# Shaping a nanobody against a Microvirus nonstructural protein

The target is a nonstructural protein from Microvirus, or possibly one domain of it. Its site combines strands, helices and loops, with hydrophobic patches beside acidic side chains.

Target sequence: MKCGVFSIYDSAAGVFTAPTIDVTDVSAKRSFSQAVNNAGSVMGFKPSDFSLYRVGFFDVENGSIEPCVPPVQIVSADRCMKVVIDDEV

Starting nanobody (VHH): QVQLVETGGGSVQAGDSLTLSCAASERSLSNYVIGWYRQVPGKEREPVAALYVNGGYTNYADSVEGRFTISRDNAKNTMYLRMSSLKPEDTAVYYCAAQNYLLLLNGRVYWGQGTQVTVSS

The two are predicted to dock like this:
Amino acid sequence: MKCGVFSIYDSAAGVFTAPTIDVTDVSAKRSFSQAVNNAGSVMGFKPSDFSLYRVGFFDVENGSIEPCVPPVQIVSADRCMKVVIDDEV
Amino acid sequence: QVQLVETGGGSVQAGDSLTLSCAASERSLSNYVIGWYRQVPGKEREPVAALYVNGGYTNYADSVEGRFTISRDNAKNTMYLRMSSLKPEDTAVYYCAAQNYLLLLNGRVYWGQGTQVTVSS
Repeated sequence: MKCGVFSIYDSAAGVFTAPTIDVTDVSAKRSFSQAVNNAGSVMGFKPSDFSLYRVGFFDVENGSIEPCVPPVQIVSADRCMKVVIDDEV
Repeated sequence: QVQLVETGGGSVQAGDSLTLSCAASERSLSNYVIGWYRQVPGKEREPVAALYVNGGYTNYADSVEGRFTISRDNAKNTMYLRMSSLKPEDTAVYYCAAQNYLLLLNGRVYWGQGTQVTVSS
């Protein structure tokens, strides 16, 4: 089984954060949305500077790591900010 | 563990300047994003300024840009917010916060206890 390896890219600083593992892109996106909206997150200052990327895959059966070249953008933080409008339809 | 203590709050007149300090006592904040936030009663905390020390990178809220300056003294493990041209709408409790920059996805945000700033007419 291969898990995704995810990292946040800060385009203003030009760096990726320490990566984390998640089962799916959808689950990683949910965790990212929660982090973006957490009080005190620096991402809330300028969300357009931060994006979630899948940088590779991790095989839980043999410990292998396969890079994504280039990294795959999943979502920008500004698309994850809380809004009054929602998608209840 | 990071413990943060804010100082320098008080009451001032509109147009005055005030400098807030935030000192960390247990660990270097060299790899931390440092921020100032403020809260008016009945509202959520809002971002004011952030400093990413390693890159010299700063962000300010639009309402304070040009008036406030965030800075840091790594030797004293202390962050500062210099507030100039203060307005009554800057009245709030000001909090400093720190988060390990490499752990933005799942790292803890550490908060100080807050310091009151009151700006009169």

Structures and outcomes here are computed, not measured: each effect reflects how a model rates the predicted interface. Numbering is sequential along each chain, not by an antibody scheme. Mutations are always in the binder, and each mutant is made from and compared with the working design, the best so far.

## The CDR3 leucines and CDR2

What does p.Tyr52Val/p.Leu104Asp do, when CDR2's Tyr52 has no steady partner and CDR3's Leu104 rests against target Thr17, Val42, Met43 and Phe50?

Prediction: The modelled interface deteriorates, and the binder cannot be placed reliably. Burying a charge in this hydrophobic patch is probably costly, though either mutation could contribute.

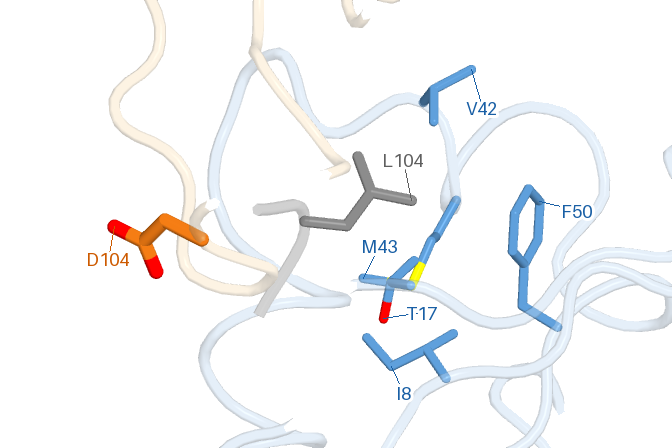
Here p.Leu104Asp is overlaid on the earlier pose, with the old side chain gray, the new one orange and target residues, including Val42, Met43 and Phe50, blue. Throughout, dashed lines are the polar contacts of just the one model drawn; some don't hold up in repeat predictions, and the text doesn't count them.

What about p.Leu104Phe/p.Leu105Phe, which changes that leucine and its neighbour, lying against target Ile8, Thr20 and Phe32?

Prediction: Predicted affinity decreases, with no dependable binding geometry. Two rings may be too bulky here.

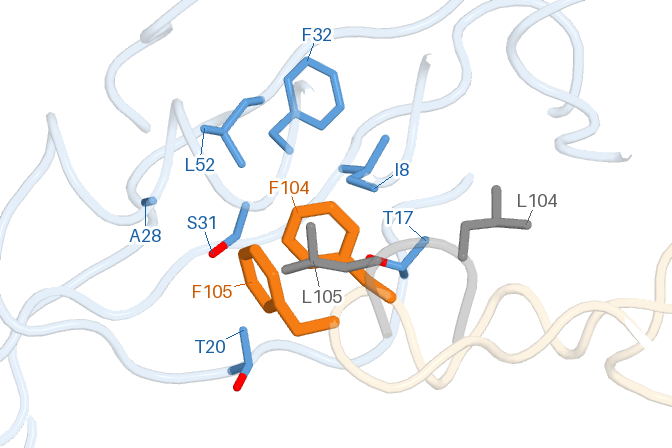
Mutations p.Leu104Phe/p.Leu105Phe appear beside target Ile8, Thr17 and Phe32.

How does p.Val53Ser/p.Tyr57Arg fare in CDR2, where Val53 makes no lasting contact and Tyr57 meets target Ala12?

Prediction: The modelled interface improves greatly, and this becomes the working design. Arg57 forms salt bridges with target Asp10 and Asp49, while binder Tyr52 settles against target Val42 and Phe50. Charge pairing is the likely reason, though Ser53, still without a partner, may help indirectly.

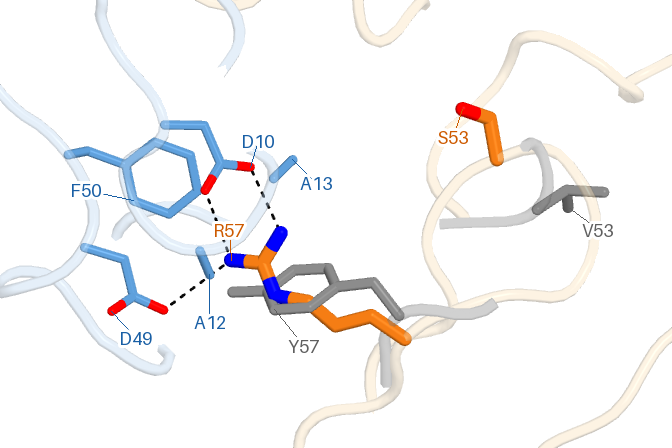
Target Asp10, Ala12 and Asp49 are drawn with p.Val53Ser/p.Tyr57Arg.

## Along CDR3

What follows from p.Asn106His, where the asparagine only grazes target Thr20?

Prediction: Predicted affinity increases, and the mutation is kept. His106 lies against target Thr20, which binder Leu105 releases. The ring probably covers this strand residue better.

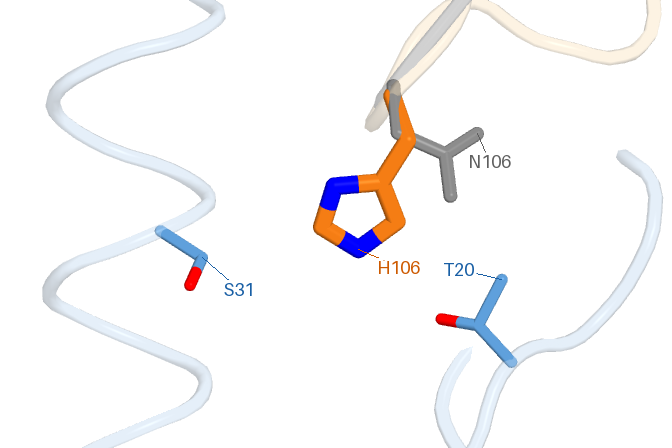
Mutation p.Asn106His is shown with target Thr20 and Ser31.

What happens with p.Val109Ala, where the valine sits against Gly40 in a target loop?

Prediction: The modelled interface deteriorates sharply. Ala109 still reaches Gly40, but binder Arg57 loses its bridge to target Asp49, despite contacts gained elsewhere. Glycine leaves backbone exposed, which a larger side chain may cover better.

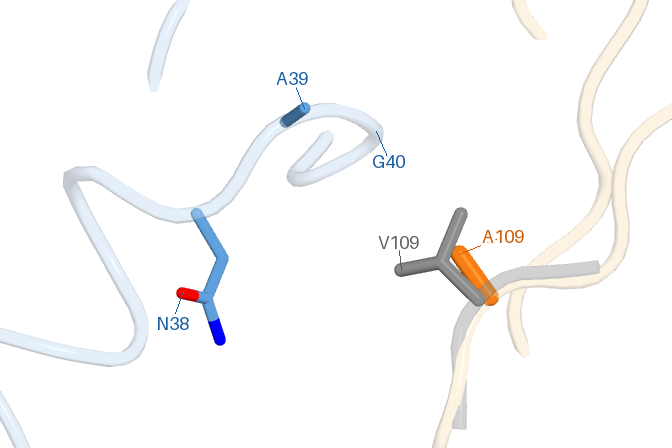
Target Asn38, Ala39 and Gly40 accompany p.Val109Ala.

Does p.Leu105Ile matter, given that the leucine now contacts target Ile8, Ser31 and Phe32?

Prediction: Predicted affinity decreases greatly. Ile105 keeps Ile8 and Ser31 but loses Phe32, suggesting that branching nearer the backbone fits this pocket poorly.

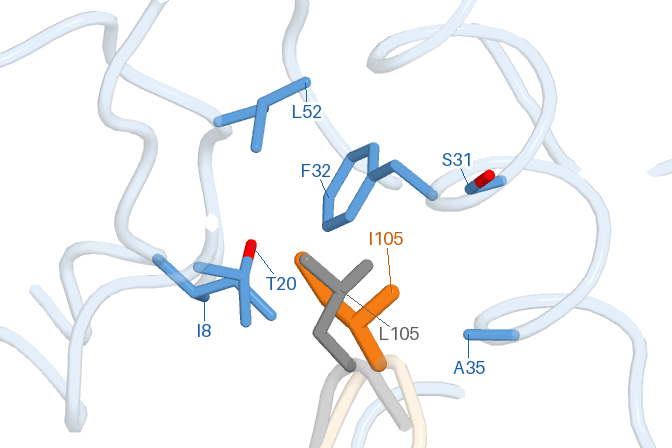
Mutation p.Leu105Ile appears among target Ile8, Ser31 and Phe32.

## CDR2 and CDR3 together

What comes of p.Tyr52Leu/p.Arg57Ile/p.Leu105Ser, which replaces the partners of target Val42 and Phe50, both aspartates, and the Phe32 pocket?

Prediction: The modelled interface deteriorates severely, leaving the binder's placement uncertain. Losing charge pairing and hydrophobic bulk together is a plausible cause.

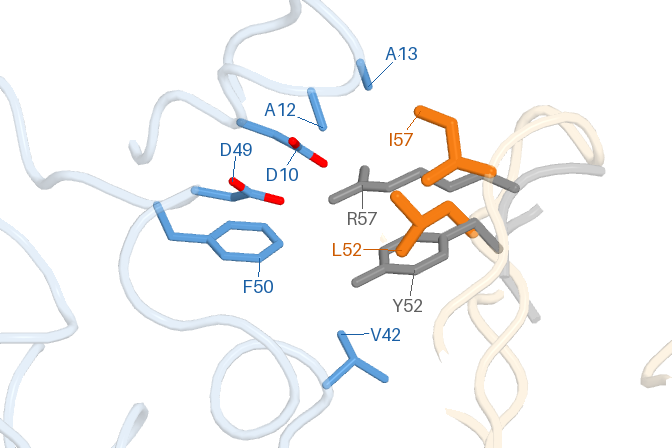
Mutations p.Tyr52Leu/p.Arg57Ile are drawn with target Asp10, Val42, Asp49 and Phe50.

How does p.Tyr52Gln/p.Leu103Ile compare, when Tyr52 covers target Val42 and Phe50 and Leu103 just brushes target Ala18?

Prediction: There is a large decrease in predicted affinity. Gln52 only skims target Asp10 and Phe50, Ile103 has no stable partner, and binder Leu104 loses target Met43. The missing aromatic ring may matter most, though it is not tested alone here.

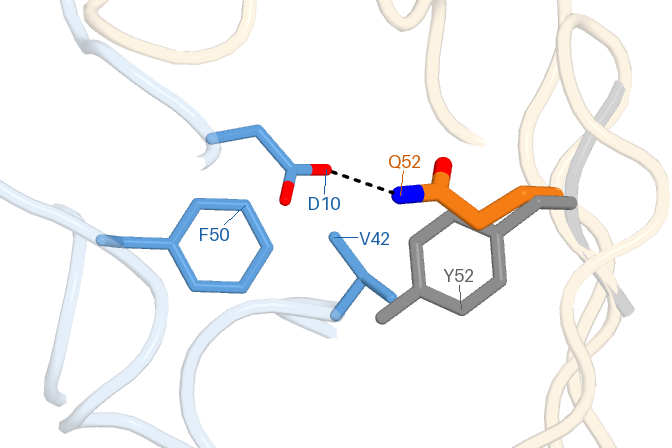
Target Asp10, Val42 and Phe50 are shown with p.Tyr52Gln.

What does p.Leu102His/p.Leu105Phe do, with Leu102 hydrogen-bonded backbone to backbone with target Ala18, and Leu105 in the Phe32 pocket?

Prediction: The modelled interface deteriorates. His102 keeps the backbone bond, and Phe105 adds target Thr20 and Leu52 to the leucine's contacts. These contacts do not explain the decline.

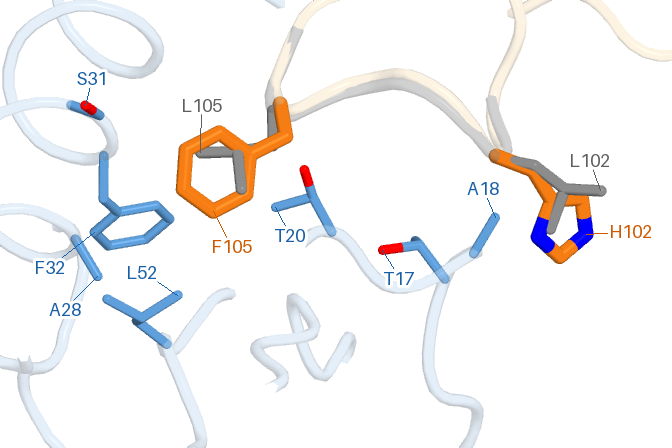
Mutations p.Leu102His/p.Leu105Phe appear with target Ala18, Thr20, Phe32 and Leu52.

And p.Leu102Thr/p.Leu105Arg, at those same partners of target Ala18 and Phe32?

Prediction: Predicted affinity decreases steeply, and no trustworthy pose emerges. Arginine's charge probably suits the largely nonpolar pocket badly, although Thr102 may share responsibility.

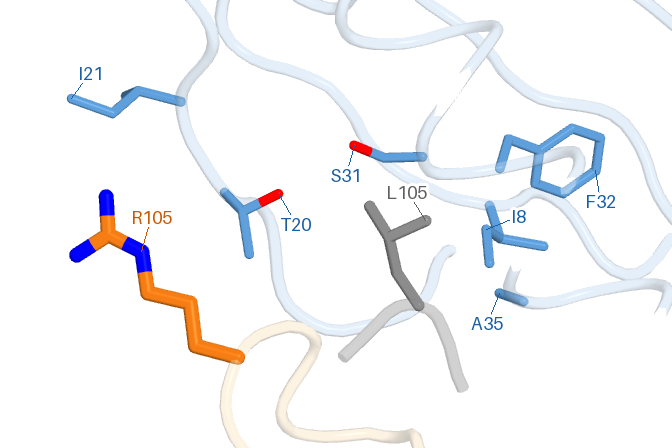
Overlaid on the earlier pose, p.Leu105Arg is shown with target Ile8, Ser31 and Phe32.

## Around target Asp10, Phe45 and Phe50

What is the effect of p.Tyr101Phe, where the CDR3 tyrosine hydrogen-bonds to target Asp10 and leans on Asp10 and Val15?

Prediction: The modelled interface deteriorates markedly. Phe101 retains the packing and adds target Thr17, but lacks the hydrogen bond. The hydroxyl therefore seems important, probably as a polar partner for the carboxylate.

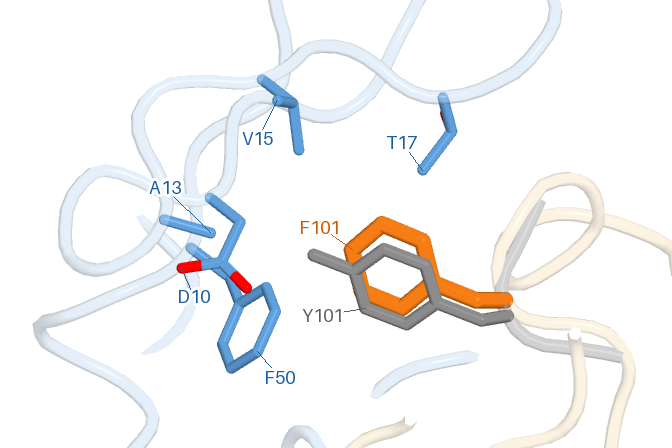
Target Asp10, Val15 and Thr17 accompany p.Tyr101Phe.

What about p.Asn54Gly/p.Gly55Ser/p.Arg57Tyr, changing two CDR2 residues without steady contacts and the arginine that bridges target Asp10 and Asp49?

Prediction: Predicted affinity decreases greatly. Tyr57 returns to target Ala12, the salt bridges vanish, and binder Tyr101 loses Asp10, which bonds to binder Tyr52 instead. This supports a role for the positive charge without isolating it.

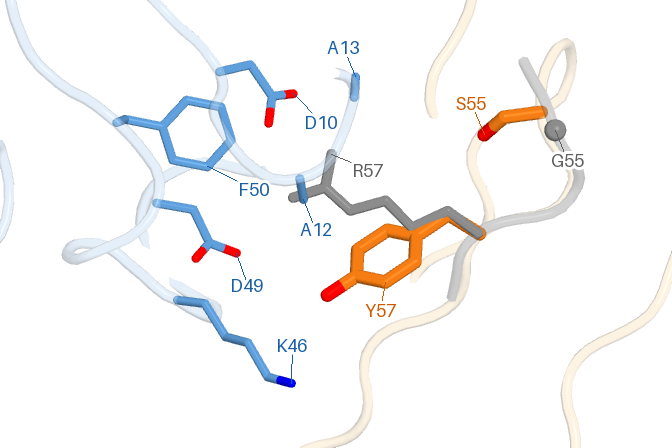
Mutations p.Gly55Ser/p.Arg57Tyr are drawn with target Asp10, Ala12 and Asp49.

How does p.Ala50Trp/p.Tyr52Val/p.Asn59Met fare, when CDR2's Ala50 and Asn59 touch target Phe45 and Tyr52 meets target Val42 and Phe50?

Prediction: The modelled interface deteriorates. Trp50 reaches target Val42 and Phe45, Val52 scarcely meets Val42, and Met59 shifts to target Lys46. Binder framework residue Tyr37 loses Phe45, perhaps because tryptophan crowds it.

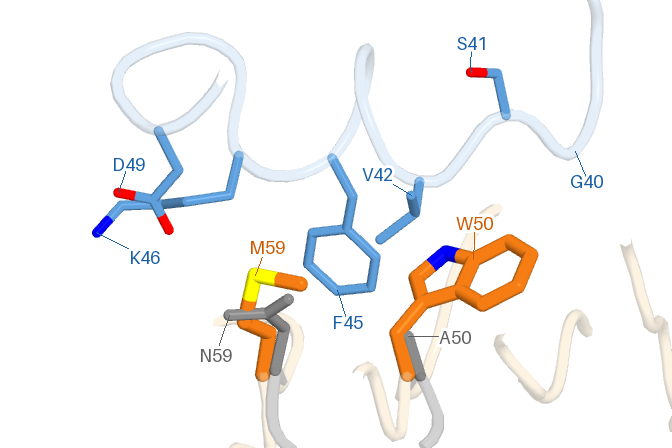
Target Val42, Phe45 and Lys46 appear with p.Ala50Trp/p.Asn59Met.

What follows from p.Asn59Trp/p.Gln99Leu/p.Leu102Ile, where Asn59 contacts target Phe45, CDR3's Gln99 grazes target Gly40 and Ser41, and Leu102 bonds to target Ala18?

Prediction: Predicted affinity decreases sharply. Yet Trp59 adds a hydrogen bond to Phe45's backbone, Ile102 keeps its bond, and Leu99 still brushes Gly40. The contacts offer no clear explanation.

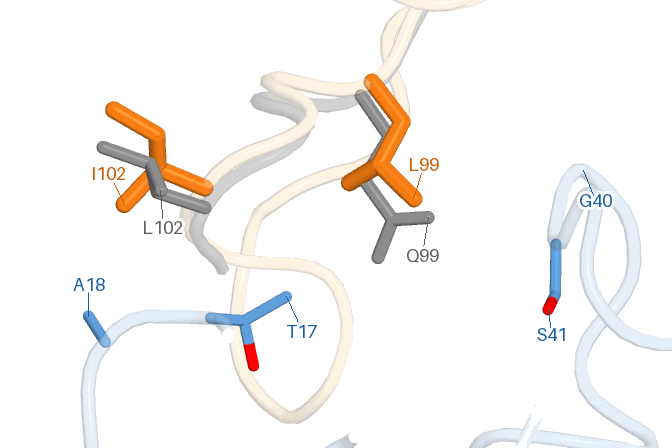
Mutations p.Gln99Leu/p.Leu102Ile are shown with target Ala18, Gly40 and Ser41.

What does p.Tyr52Pro do alone, replacing the ring against target Val42 and Phe50?

Prediction: The modelled interface deteriorates. Pro52 holds no steady contact, and binder Arg57 loses its bridge to target Asp10. Proline may both vacate the patch and reshape CDR2.

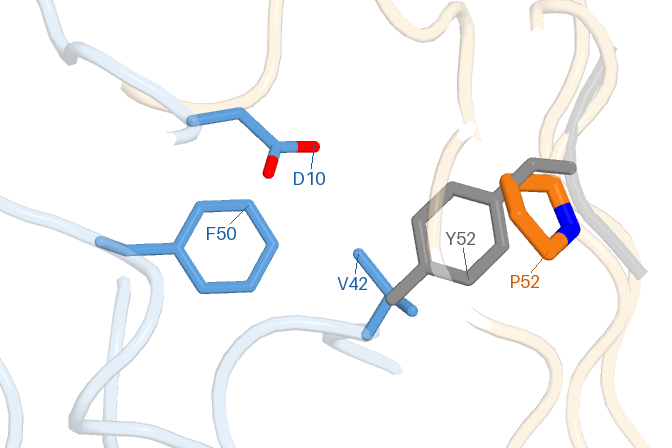
Target Asp10, Val42 and Phe50 are drawn with p.Tyr52Pro.

And p.Tyr52His/p.His106Tyr, which exchanges that same ring and the one against target Thr20?

Prediction: A decrease in predicted affinity follows. Tyr106 keeps Thr20, while His52 holds target Val42 but loses Phe50. The smaller, more polar ring may span the patch less well, though Tyr106 could also contribute.

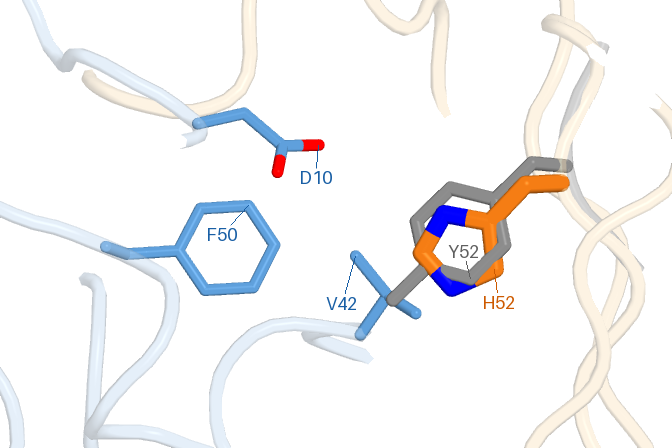
Mutation p.Tyr52His appears beside target Asp10, Val42 and Phe50.

## Across the binder loops

What happens with p.Asn59Asp/p.Leu102Ile/p.Leu104Phe, when Asn59 touches target Phe45, Leu102 bonds to target Ala18, and Leu104 contacts target Val42, Met43 and Phe50?

Prediction: The modelled interface deteriorates greatly, with no reliable placement. Crowding at position 104 or a charge beside Phe45 could be responsible.

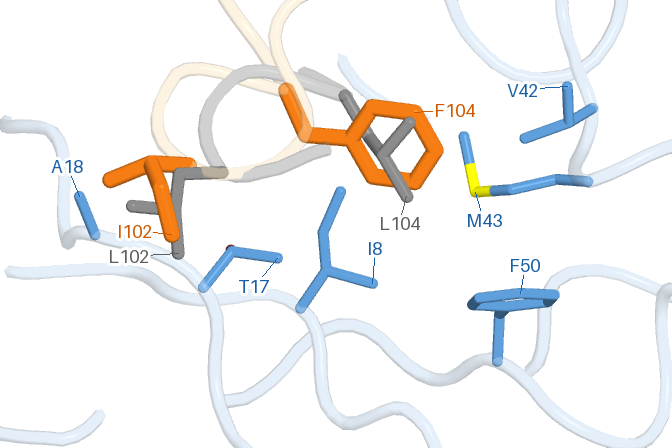
Target Ala18, Met43 and Phe50 accompany p.Leu102Ile/p.Leu104Phe.

How does p.Ile34Val/p.Gly55Asp/p.Val109Ile compare, when CDR1's Ile34 and CDR2's Gly55 lack steady partners and Val109 rests on target Gly40?

Prediction: Predicted affinity increases, and all three mutations are kept. Ile109 covers target Asn38 as well as Gly40, Asp55 skims target Ala12 and Ala13, and Val34 has no lasting contact. Fuller coverage of the loop would fit the alanine result, but no single mutation can be credited.

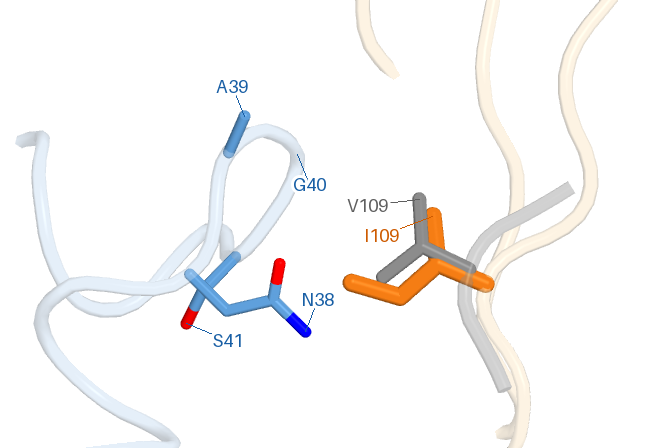
Mutation p.Val109Ile is shown with target Asn38 and Gly40.

## The whole interface

The best design carries p.Ile34Val/p.Val53Ser/p.Gly55Asp/p.Tyr57Arg/p.Asn106His/p.Val109Ile. Its interface is confidently modelled and greatly improved over the start.

Final sequence: QVQLVETGGGSVQAGDSLTLSCAASERSLSNYVVGWYRQVPGKEREPVAALYSNDGRTNYADSVEGRFTISRDNAKNTMYLRMSSLKPEDTAVYYCAAQNYLLLLHGRIYWGQGTQVTVSS

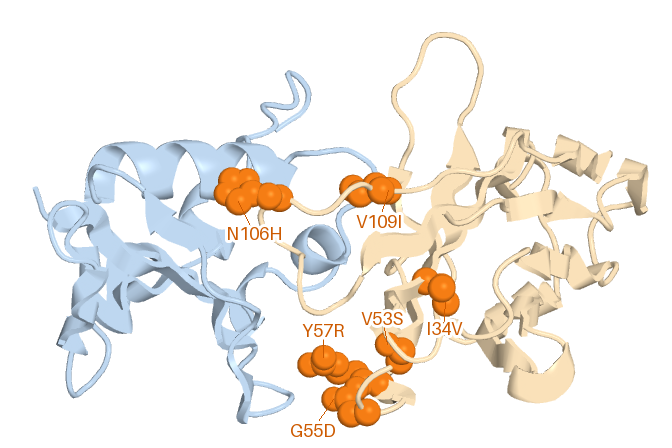
The final complex shows the target in pale blue and the binder in pale orange, with side chains that differ from the start as orange spheres.

What does this target want from a binder? The predictions favor closely fitted hydrophobic side chains beside polar partners for target Asp10. In CDR3, that means tyrosine at 101 for its hydroxyl, a backbone bond from 102 to target Ala18, leucines at 104 and 105, histidine at 106 and a branched aliphatic residue at 109. In CDR2, they favor tyrosine at 52 across target Val42 and Phe50, and arginine at 57 near Asp10. Binder Tyr37, Pro47, Ala50 and Asn59 surround target Phe45, while binder Trp111 covers target Ala39 and Gly40.

The predictions disfavor removing the hydroxyl at 101, shrinking 109 or even switching to isoleucine at 105. Mutants that put charges or rings at 104 or 105, or replace Tyr52 or Arg57, also fare worse, though mostly with other mutations present. Extra contacts alone do not ensure a better modelled interface.